Interviewer: The target is an NTP transferase domain-containing protein from the Asgard group.

Target sequence: MEDICLAILCGGQSNRFRSNKSLAEFHEEPLISHMIGIARKTSNSVFVVVSNNEQKQQIQPLIGNVPTVLDPKGYPSCPLTASLAAFKACQKQFCHLLPIDTPLLKPALVELVLKLHNNHDAVVPRWSSGYIEPLHSLYKTASAIPAAKKLLASRSLKMRNLVNALEDVLFISVEILRQVDPYLDSFKNANTREELRQLEKQ

Starting minibinder: GKSKEQALAEARSDAVQYHRVFVFVQGDPSEEQVRAFSKIAAPKLQKALGPYGVTPEESEAIMNAALELVLKELREARQ

In silico complex, binder last:
């Protein structure tokens, strides 16, 4: 796993959370600190991406030495912009994205995705419905950067479009991932404080 | 929606990854263990492919090909 970064995407506003989700409490610690702890179990090359300096200042006291990367100027505020920031900041061949809002993420699931990379442009979890998890995916930065830039230039902002723009994607069924995460807890996100509290009870 | 041909292509990839993940999770499983896992997994693949008109025979062929590929990989890793 020497050639990978883990980037936690912390930017954006959450109207349903009414505040910076990264600062919310999970098991008596900030959610961002919790997620960094999970990420560091699989790599020492961990950083966070935020949308602006205000968010950076809010999280800086909570994250120690973990680097903070800002969204590049001149792009719309969206997950694709944050992903581009992550890919450009990554000094490694591969960057695995992580969202801030899946606090039950299993390190073993990330390790499995990293093990499967086999030089694909991306390794992307896929549900039987065809739904994909582009923010729980590994990307080859050399391929992902130009694809993300082109999509941003054309205002094609959905993260699915990034995956569709890559030539050599390995899709892994979430049913296969159950071997390390039987209940697929890793993909359970919290969009409200109540949802976050419900995930604590698991 | 998804064509039968697309479903078969995805199933071939999924079947191989299914067995590779089992080997990874177990560390160094015996061939008997991989075969037993394959037997447990096969009905799930068949059920998933039925709506696309994939026959049980086609599903079995996909699973057997994936099993033999991964057993070959396991043997080669031990040399």
């Amino acid at each position: 796993m020497e050639d990978i970064c883990l980037a936690i995407l912390c930017g954006g506003q959450s109207n349903r959370f009414r505040s910076n989700k990264s600062l919310a409490e999970f098991h008596e610690e900030p959610l961002i600190s919790h997620m960094i702890g999970i990420a560091r179990k699989t790599s020492n090359s961990v950083f966070v991406v935020v949308s602006n300096n205000e968010q950076k200042q809010q999280i800086q006291p909570l994250i120690g030495n973990v680097p903070t990367v800002l969204d590049p100027k001149g792009y719309p505020s969206c997950p694709l912009t944050a992903s581009l920031a992550a890919f450009k900041a990554c000094q490694k061949q591969f960057c695995h994205l992580l969202p801030i809002d899946t606090p039950l993420l299993k390190p073993a699931l990330v390790e499995l995705v990293l093990k499967l990379h086999n030089n694909h442009d991306a390794v992307v979890p896929r549900w039987s419905s065809g739904y994909i998890e582009p923010l729980h995916s590994l990307y080859k930065t050399a391929s992902a950067i130009p694809a993300a830039k082109k999509l941003l230039a054309s205002r094609s902002l959905k993260m699915r479009n990034l995956v569709n723009a890559l030539e050599d994607v390995l899709f892994i069924s979430v049913e296969i991932l159950r071997q390390v995460d039987p209940y697929l807890d890793s993909f359970k996100n919290a969009n409200t404080r109540e949802e976050l509290r419900q995930l604590e009870k698991q | 929606g998804k064509s039968k041909e697309q479903a078969l292509a995805e199933a071939r990839s999924d079947a191989v990854q299914y067995h590779r993940v089992f080997v990874f999770v177990q560390g160094d499983p015996s061939e008997e263990q991989v075969r037993a896992f394959s037997k447990i997994a096969a009905p799930k693949l068949q059920k998933a492919l039925g709506p696309y008109g994939v026959t049980p025979e086609e599903s079995e062929a996909i699973m057997n090909a994936a099993l033999e590929l991964v057993l070959k990989e396991l043997r080669e890793a031990r040399q």

Designer: All structures and outcomes here are computed rather than measured, with binding judged from the predicted interfaces.

Interviewer: What happens with p.Glu10Met+p.Phe22Leu in the binder?

Designer: Predicted affinity decreases, and the binder has no reliable placement. In its first helix, Glu10 forms a salt bridge with target Arg126, and Phe22 has a backbone hydrogen bond to target Gln179. Methionine cannot pair charges, and leucine removes an aromatic ring, but either mutation could be responsible.

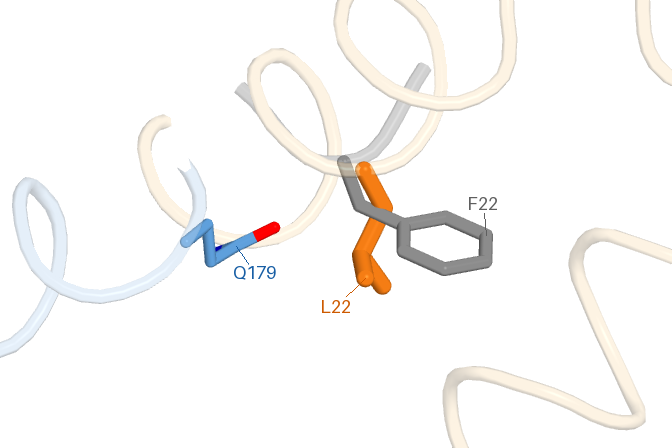
The p.Phe22Leu site and target Gln179, with the old side chain gray, the new one orange and target residues blue. Throughout, dashed lines are the polar contacts of just the one model drawn; the discussion ignores those that don't recur across predictions.

Interviewer: And p.Val21Ala+p.Val23Ile+p.Gln26Lys?

Designer: The modelled interface improves, making this the working design. Binder Val21 rests against target Leu112, Ile176 and Gln179, whereas Ala21 keeps only Leu112. A smaller side chain may let the helix settle more comfortably. Positions 23 and 26 make no lasting target contact before or after, though they could still contribute.

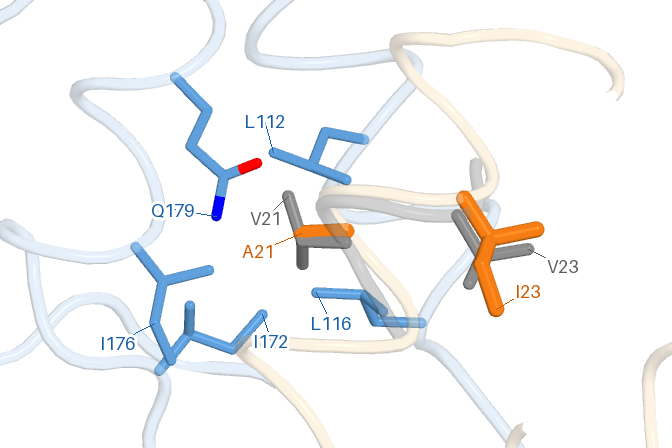
The p.Val21Ala+p.Val23Ile mutations with target Leu112, Ile176 and Gln179.

Interviewer: How does p.Glu10Tyr fare?

Designer: Predicted affinity is essentially unchanged, so Glu10 stays. Tyrosine lies against target Arg126 in place of the salt bridge, and binder Asp14 gains contact with target Ile176. Aromatic rings can pair well with arginine, which may offset the lost charge attraction.

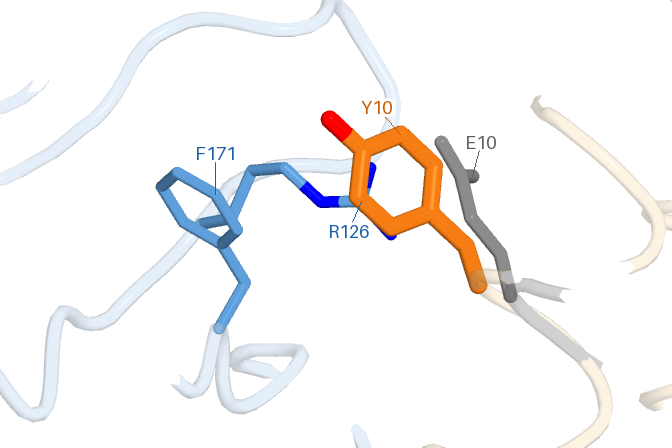
The p.Glu10Tyr mutation with target Arg126 and Phe171.

Interviewer: What about p.Tyr18Trp+p.Leu49Tyr?

Designer: The calculation favors it, and both mutations carry forward. Binder Tyr18 touches target Glu175 and Ile176 and has a backbone hydrogen bond to Gln179. Tryptophan keeps the Ile176 contact and the bond but loses Glu175. Position 49, in the binder's second helix, has no consistent target contact with either residue, so the contacts leave the gain unexplained.

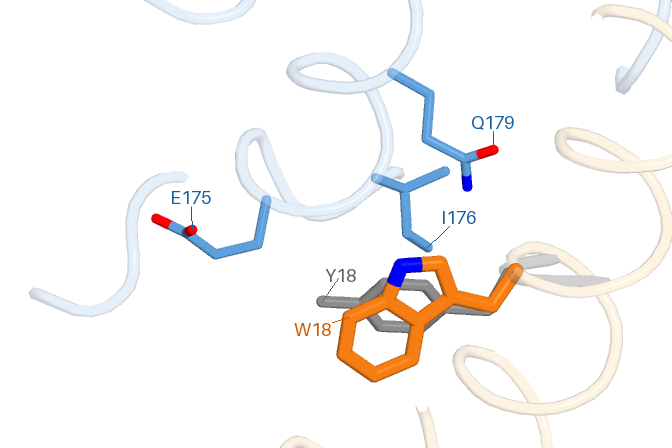
The p.Tyr18Trp mutation with target Glu175, Ile176 and Gln179.

Interviewer: What does p.Phe24Leu do?

Designer: Predicted affinity decreases sharply. Binder Phe24 lies across target Glu111, Leu112 and Lys115, while leucine reaches Lys115 and Leu116. New contacts from binder Glu10, Trp18 and Ala21 do not compensate. I infer that a broad, flat ring covers Leu112 and the carbon stems of its charged neighbors better than a branched chain does.

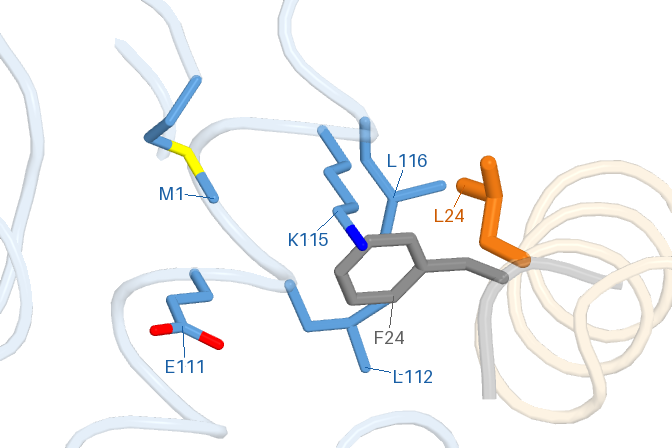
The p.Phe24Leu mutation with target Glu111, Leu112, Lys115 and Leu116.

Interviewer: And p.Phe24Met?

Designer: The effect is strongly negative in the prediction, which finds no dependable binding arrangement. Methionine is hydrophobic but flexible, and probably cannot reproduce the rigid face that binder Phe24 presents to target Glu111, Leu112 and Lys115. Phenylalanine stays.

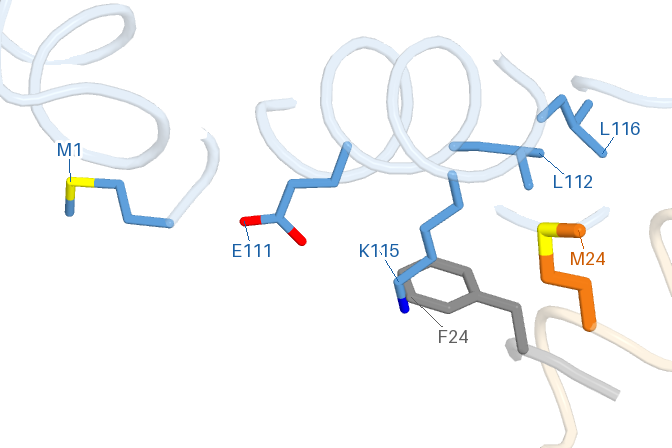
The p.Phe24Met mutation with target Glu111, Leu112 and Lys115.

Interviewer: How about p.Asp14Glu+p.Ala21Thr+p.Ala42Val?

Designer: The modelled interface deteriorates severely, leaving the binder's position uncertain. In the working design, Asp14 grazes target Ser173 and Ile176, Ala21 meets target Leu112, and Ala42 has no regular target partner. All the replacements are larger. Threonine's branching and hydroxyl may suit the spot beside Leu112 poorly, but the mutations cannot be judged separately.

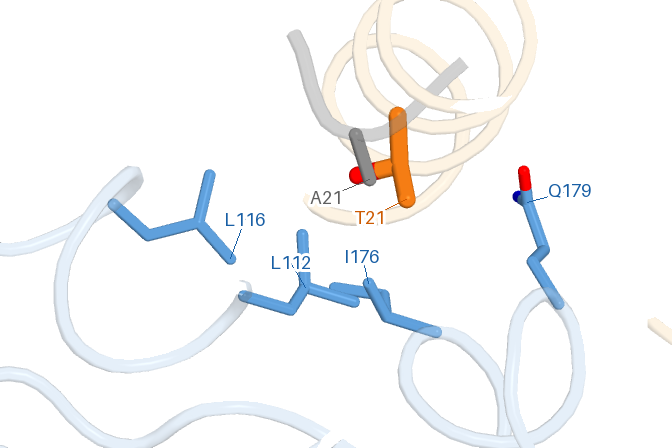
The p.Ala21Thr mutation with target Leu112, Leu116, Ile176 and Gln179.

Interviewer: What comes of p.Ser13Trp+p.Gln17Glu+p.Phe24His?

Designer: It is heavily disfavored by the calculation, with no trustworthy docking. Binder Ser13 only brushes target Leu170, and tryptophan adds considerable bulk there. Binder Gln17 rests on target Leu170 and Ile176, where glutamate would bring charge against hydrophobic groups. Histidine makes the ring at binder position 24 smaller and more polar. Any of these could contribute.

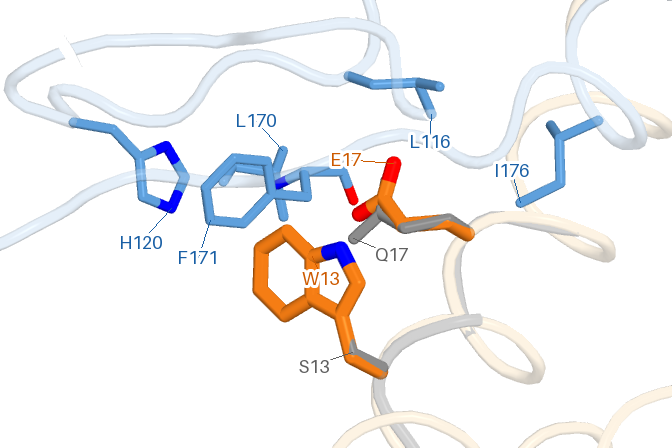
The p.Ser13Trp+p.Gln17Glu mutations, laid onto the earlier design's pose, with target Leu170, Phe171 and Ile176.

Interviewer: And p.Gln17Leu+p.Ala21Tyr+p.Val25Ser?

Designer: Predicted affinity decreases steeply, and the placement is again unresolved. Leucine removes binder Gln17's polar tip, tyrosine may crowd target Leu112, and serine replaces a valine that lightly touches target Gln179 and Val180. Crowding would fit the other results at binder position 21, but that position never changes alone.

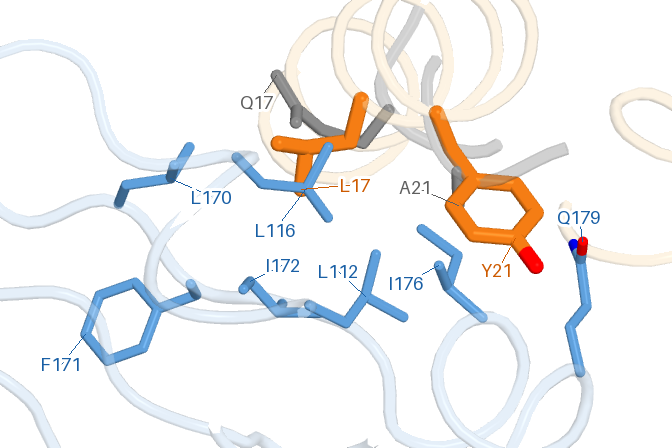
The p.Gln17Leu+p.Ala21Tyr mutations with target Leu112, Leu170 and Ile176.

Interviewer: What is the result for p.Arg20Lys?

Designer: The predicted effect is positive, and Lys20 joins the working design. Both side chains only skim target Leu116. Elsewhere, binder Asp14 gains contact with target Ile176, and binder Trp18 with target Glu175 and Gln179. Lysine keeps the charge with a smaller tip, perhaps allowing the helix to sit more snugly.

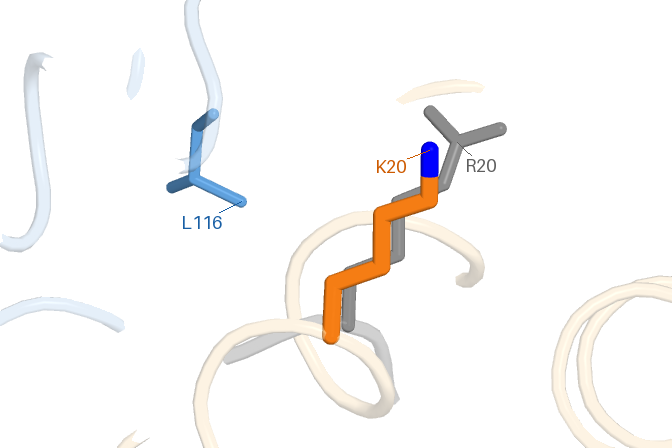
The p.Arg20Lys mutation with target Leu116.

Interviewer: What about p.Glu10Tyr+p.Asp14Gln?

Designer: The calculation strongly disfavors the pair. The salt bridge to target Arg126 disappears, and this time binder Tyr10 finds no stable partner. Binder Gln14 trades aspartate's contact with target Ile176 for a hydrogen bond to the backbone of target Phe171, while binder Trp18 loses target Glu175 and Gln179. Tyr10 alone is neutral in the earlier design, which casts suspicion on Gln14 or the combination. A new hydrogen bond need not repay lost packing.

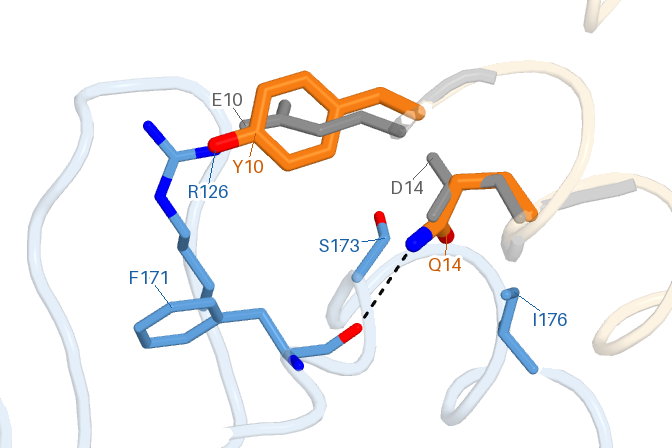
The p.Glu10Tyr+p.Asp14Gln mutations with target Arg126, Phe171 and Ile176.

Interviewer: And p.Lys2Leu?

Designer: There is a large decrease in predicted affinity. This position lies in a loop at the binder's start, and neither residue holds a target contact. Binder Asp14 loses its contact with target Ile176, but the contacts do not show why a distant mutation matters so much. Lys2 stays.

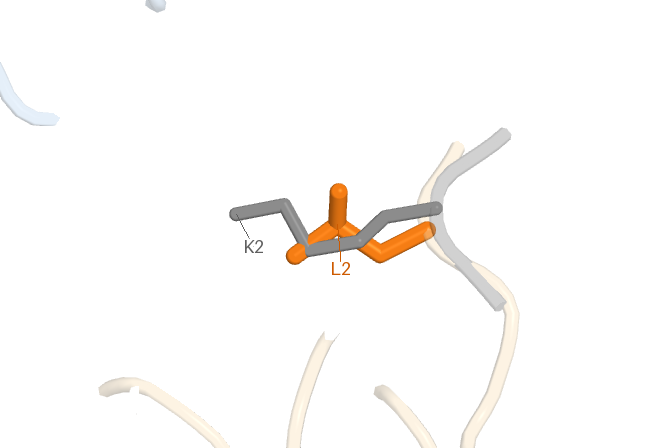
The p.Lys2Leu mutation, with no target residue close enough to be drawn.

Interviewer: How does p.Ser3Thr+p.Trp18Tyr+p.Pro43Lys turn out?

Designer: Predicted affinity increases, and this variant becomes the working design. The restored binder Tyr18 keeps the contact with target Ile176 and the backbone hydrogen bond to Gln179, while giving up tryptophan's packing against Glu175 and Gln179. Positions 3 and 43 lack persistent target contacts before and after. Removing proline might steady the binder's second helix, though no mutation can be credited individually.

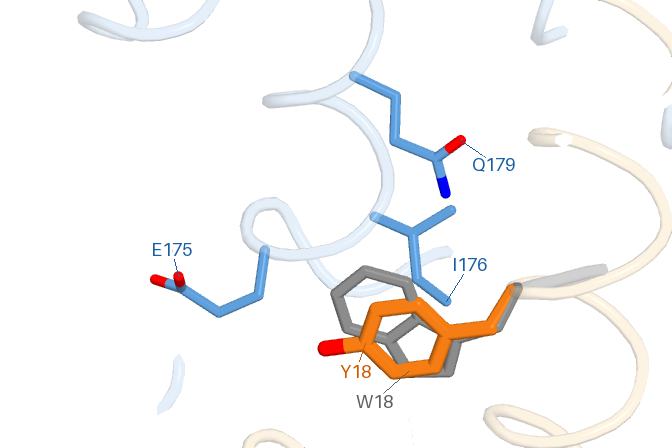
The p.Trp18Tyr mutation with target Glu175, Ile176 and Gln179.

Interviewer: What does p.Phe24Met do in this background?

Designer: The modelled interface deteriorates. Methionine touches target Lys115 and Leu116, abandoning Glu111 and Leu112. Binder Gln17 also loses its hydrogen bond to the backbone of target Phe171 and its contacts with Ile172 and Ile176. Binder Lys2 gains a hydrogen bond to the backbone of target Ser128, and binder Tyr18 and Val25 pick up target Glu175 and Leu112, respectively, without making up the loss. The phenylalanine ring seems to help position the whole helix.

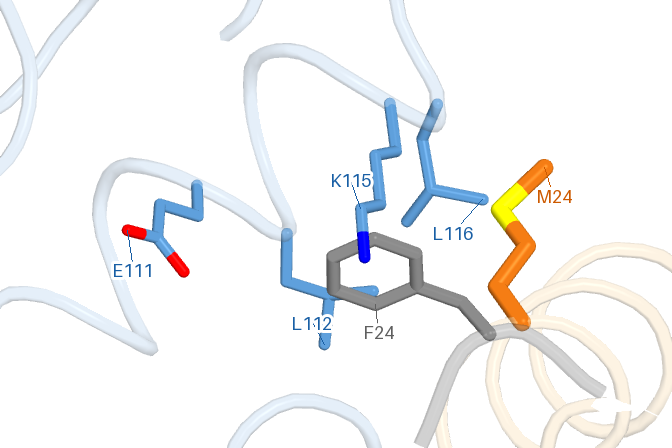
The p.Phe24Met mutation with target Glu111, Leu112, Lys115 and Leu116.

Interviewer: And p.Tyr18Trp+p.Lys20Arg+p.Ile23Val?

Designer: The predicted effect is strongly negative. Binder Trp18 keeps tyrosine's interactions and adds target Glu175, and binder Gln17 gains target Leu170. Arg20 still just grazes target Leu116, and position 23 remains without a lasting partner. The contacts do not explain the drop. Undoing the favorable p.Arg20Lys is a plausible contributor, but is not isolated here.

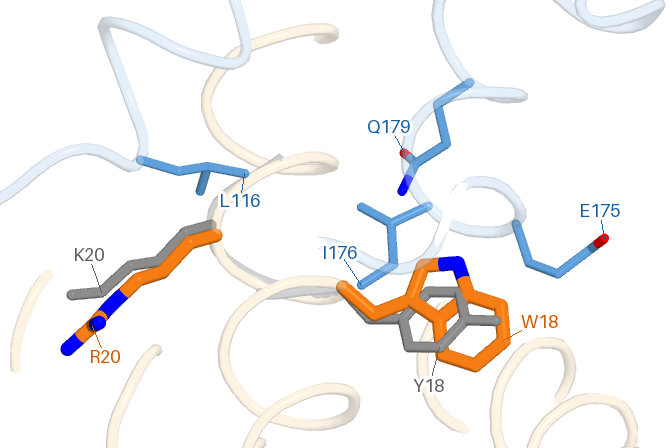
The p.Tyr18Trp+p.Lys20Arg mutations with target Leu116, Glu175, Ile176 and Gln179.

Interviewer: What happens with p.Phe37Met?

Designer: It is disfavored by the calculation. Phe37 reaches from the binder's second helix to rest against target Gln179, and methionine fails to maintain that contact. The ring probably offers a better surface for the glutamine, so it stays.

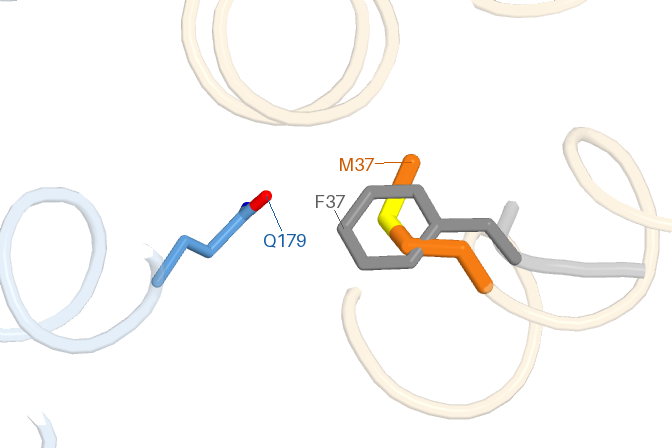
The p.Phe37Met mutation with target Gln179.

Interviewer: Which design comes out best overall?

Designer: The one carrying p.Ser3Thr+p.Arg20Lys+p.Val21Ala+p.Val23Ile+p.Gln26Lys+p.Pro43Lys+p.Leu49Tyr. Its predicted affinity is far above the starting design's, and its interface is modelled with confidence.

Final sequence: GKTKEQALAEARSDAVQYHKAFIFVKGDPSEEQVRAFSKIAAKKLQKAYGPYGVTPEESEAIMNAALELVLKELREARQ

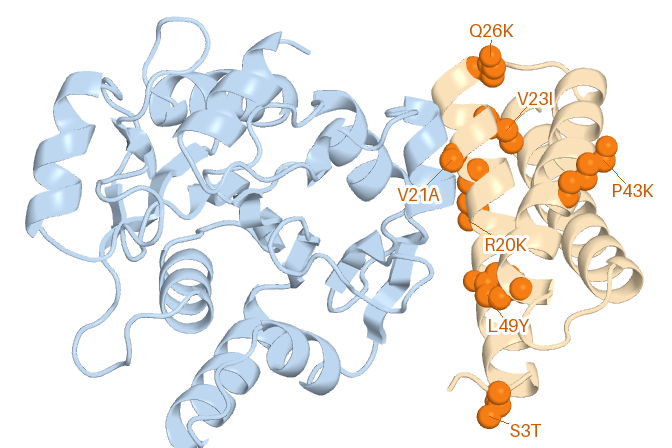
The final complex, with the target pale blue, the binder pale orange and side chains that differ from the start as orange spheres.

Interviewer: So what does this target want from a binder?

Designer: The predictions favor one helix carrying most of the interface, with aromatic support from a second. The clearest preference is binder Phe24 across target Glu111, Leu112 and Lys115. Binder Tyr18 covers target Ile176, although tryptophan can also serve. Target Gln179 takes backbone hydrogen bonds involving binder Tyr18 and Phe22, along with the ring of binder Phe37.

Among the other binder positions, the predictions favor lysine over arginine at 20 and, less certainly, a small alanine at 21 against target Leu112. Gln17 supplies a neutral polar tip for the backbone of target Phe171 while touching Ile172 and Ile176. The short Asp14 also meets target Ile176, and Glu10 pairs with target Arg126, where tyrosine is tolerated in one setting.

The calculations argue against nonaromatic replacements at binder positions 24 and 37, and against leucine at 2. Enlarging 14 or 21 and replacing Gln17 also look risky, though that evidence comes from combined mutations. Extra contacts alone do not reliably raise predicted affinity.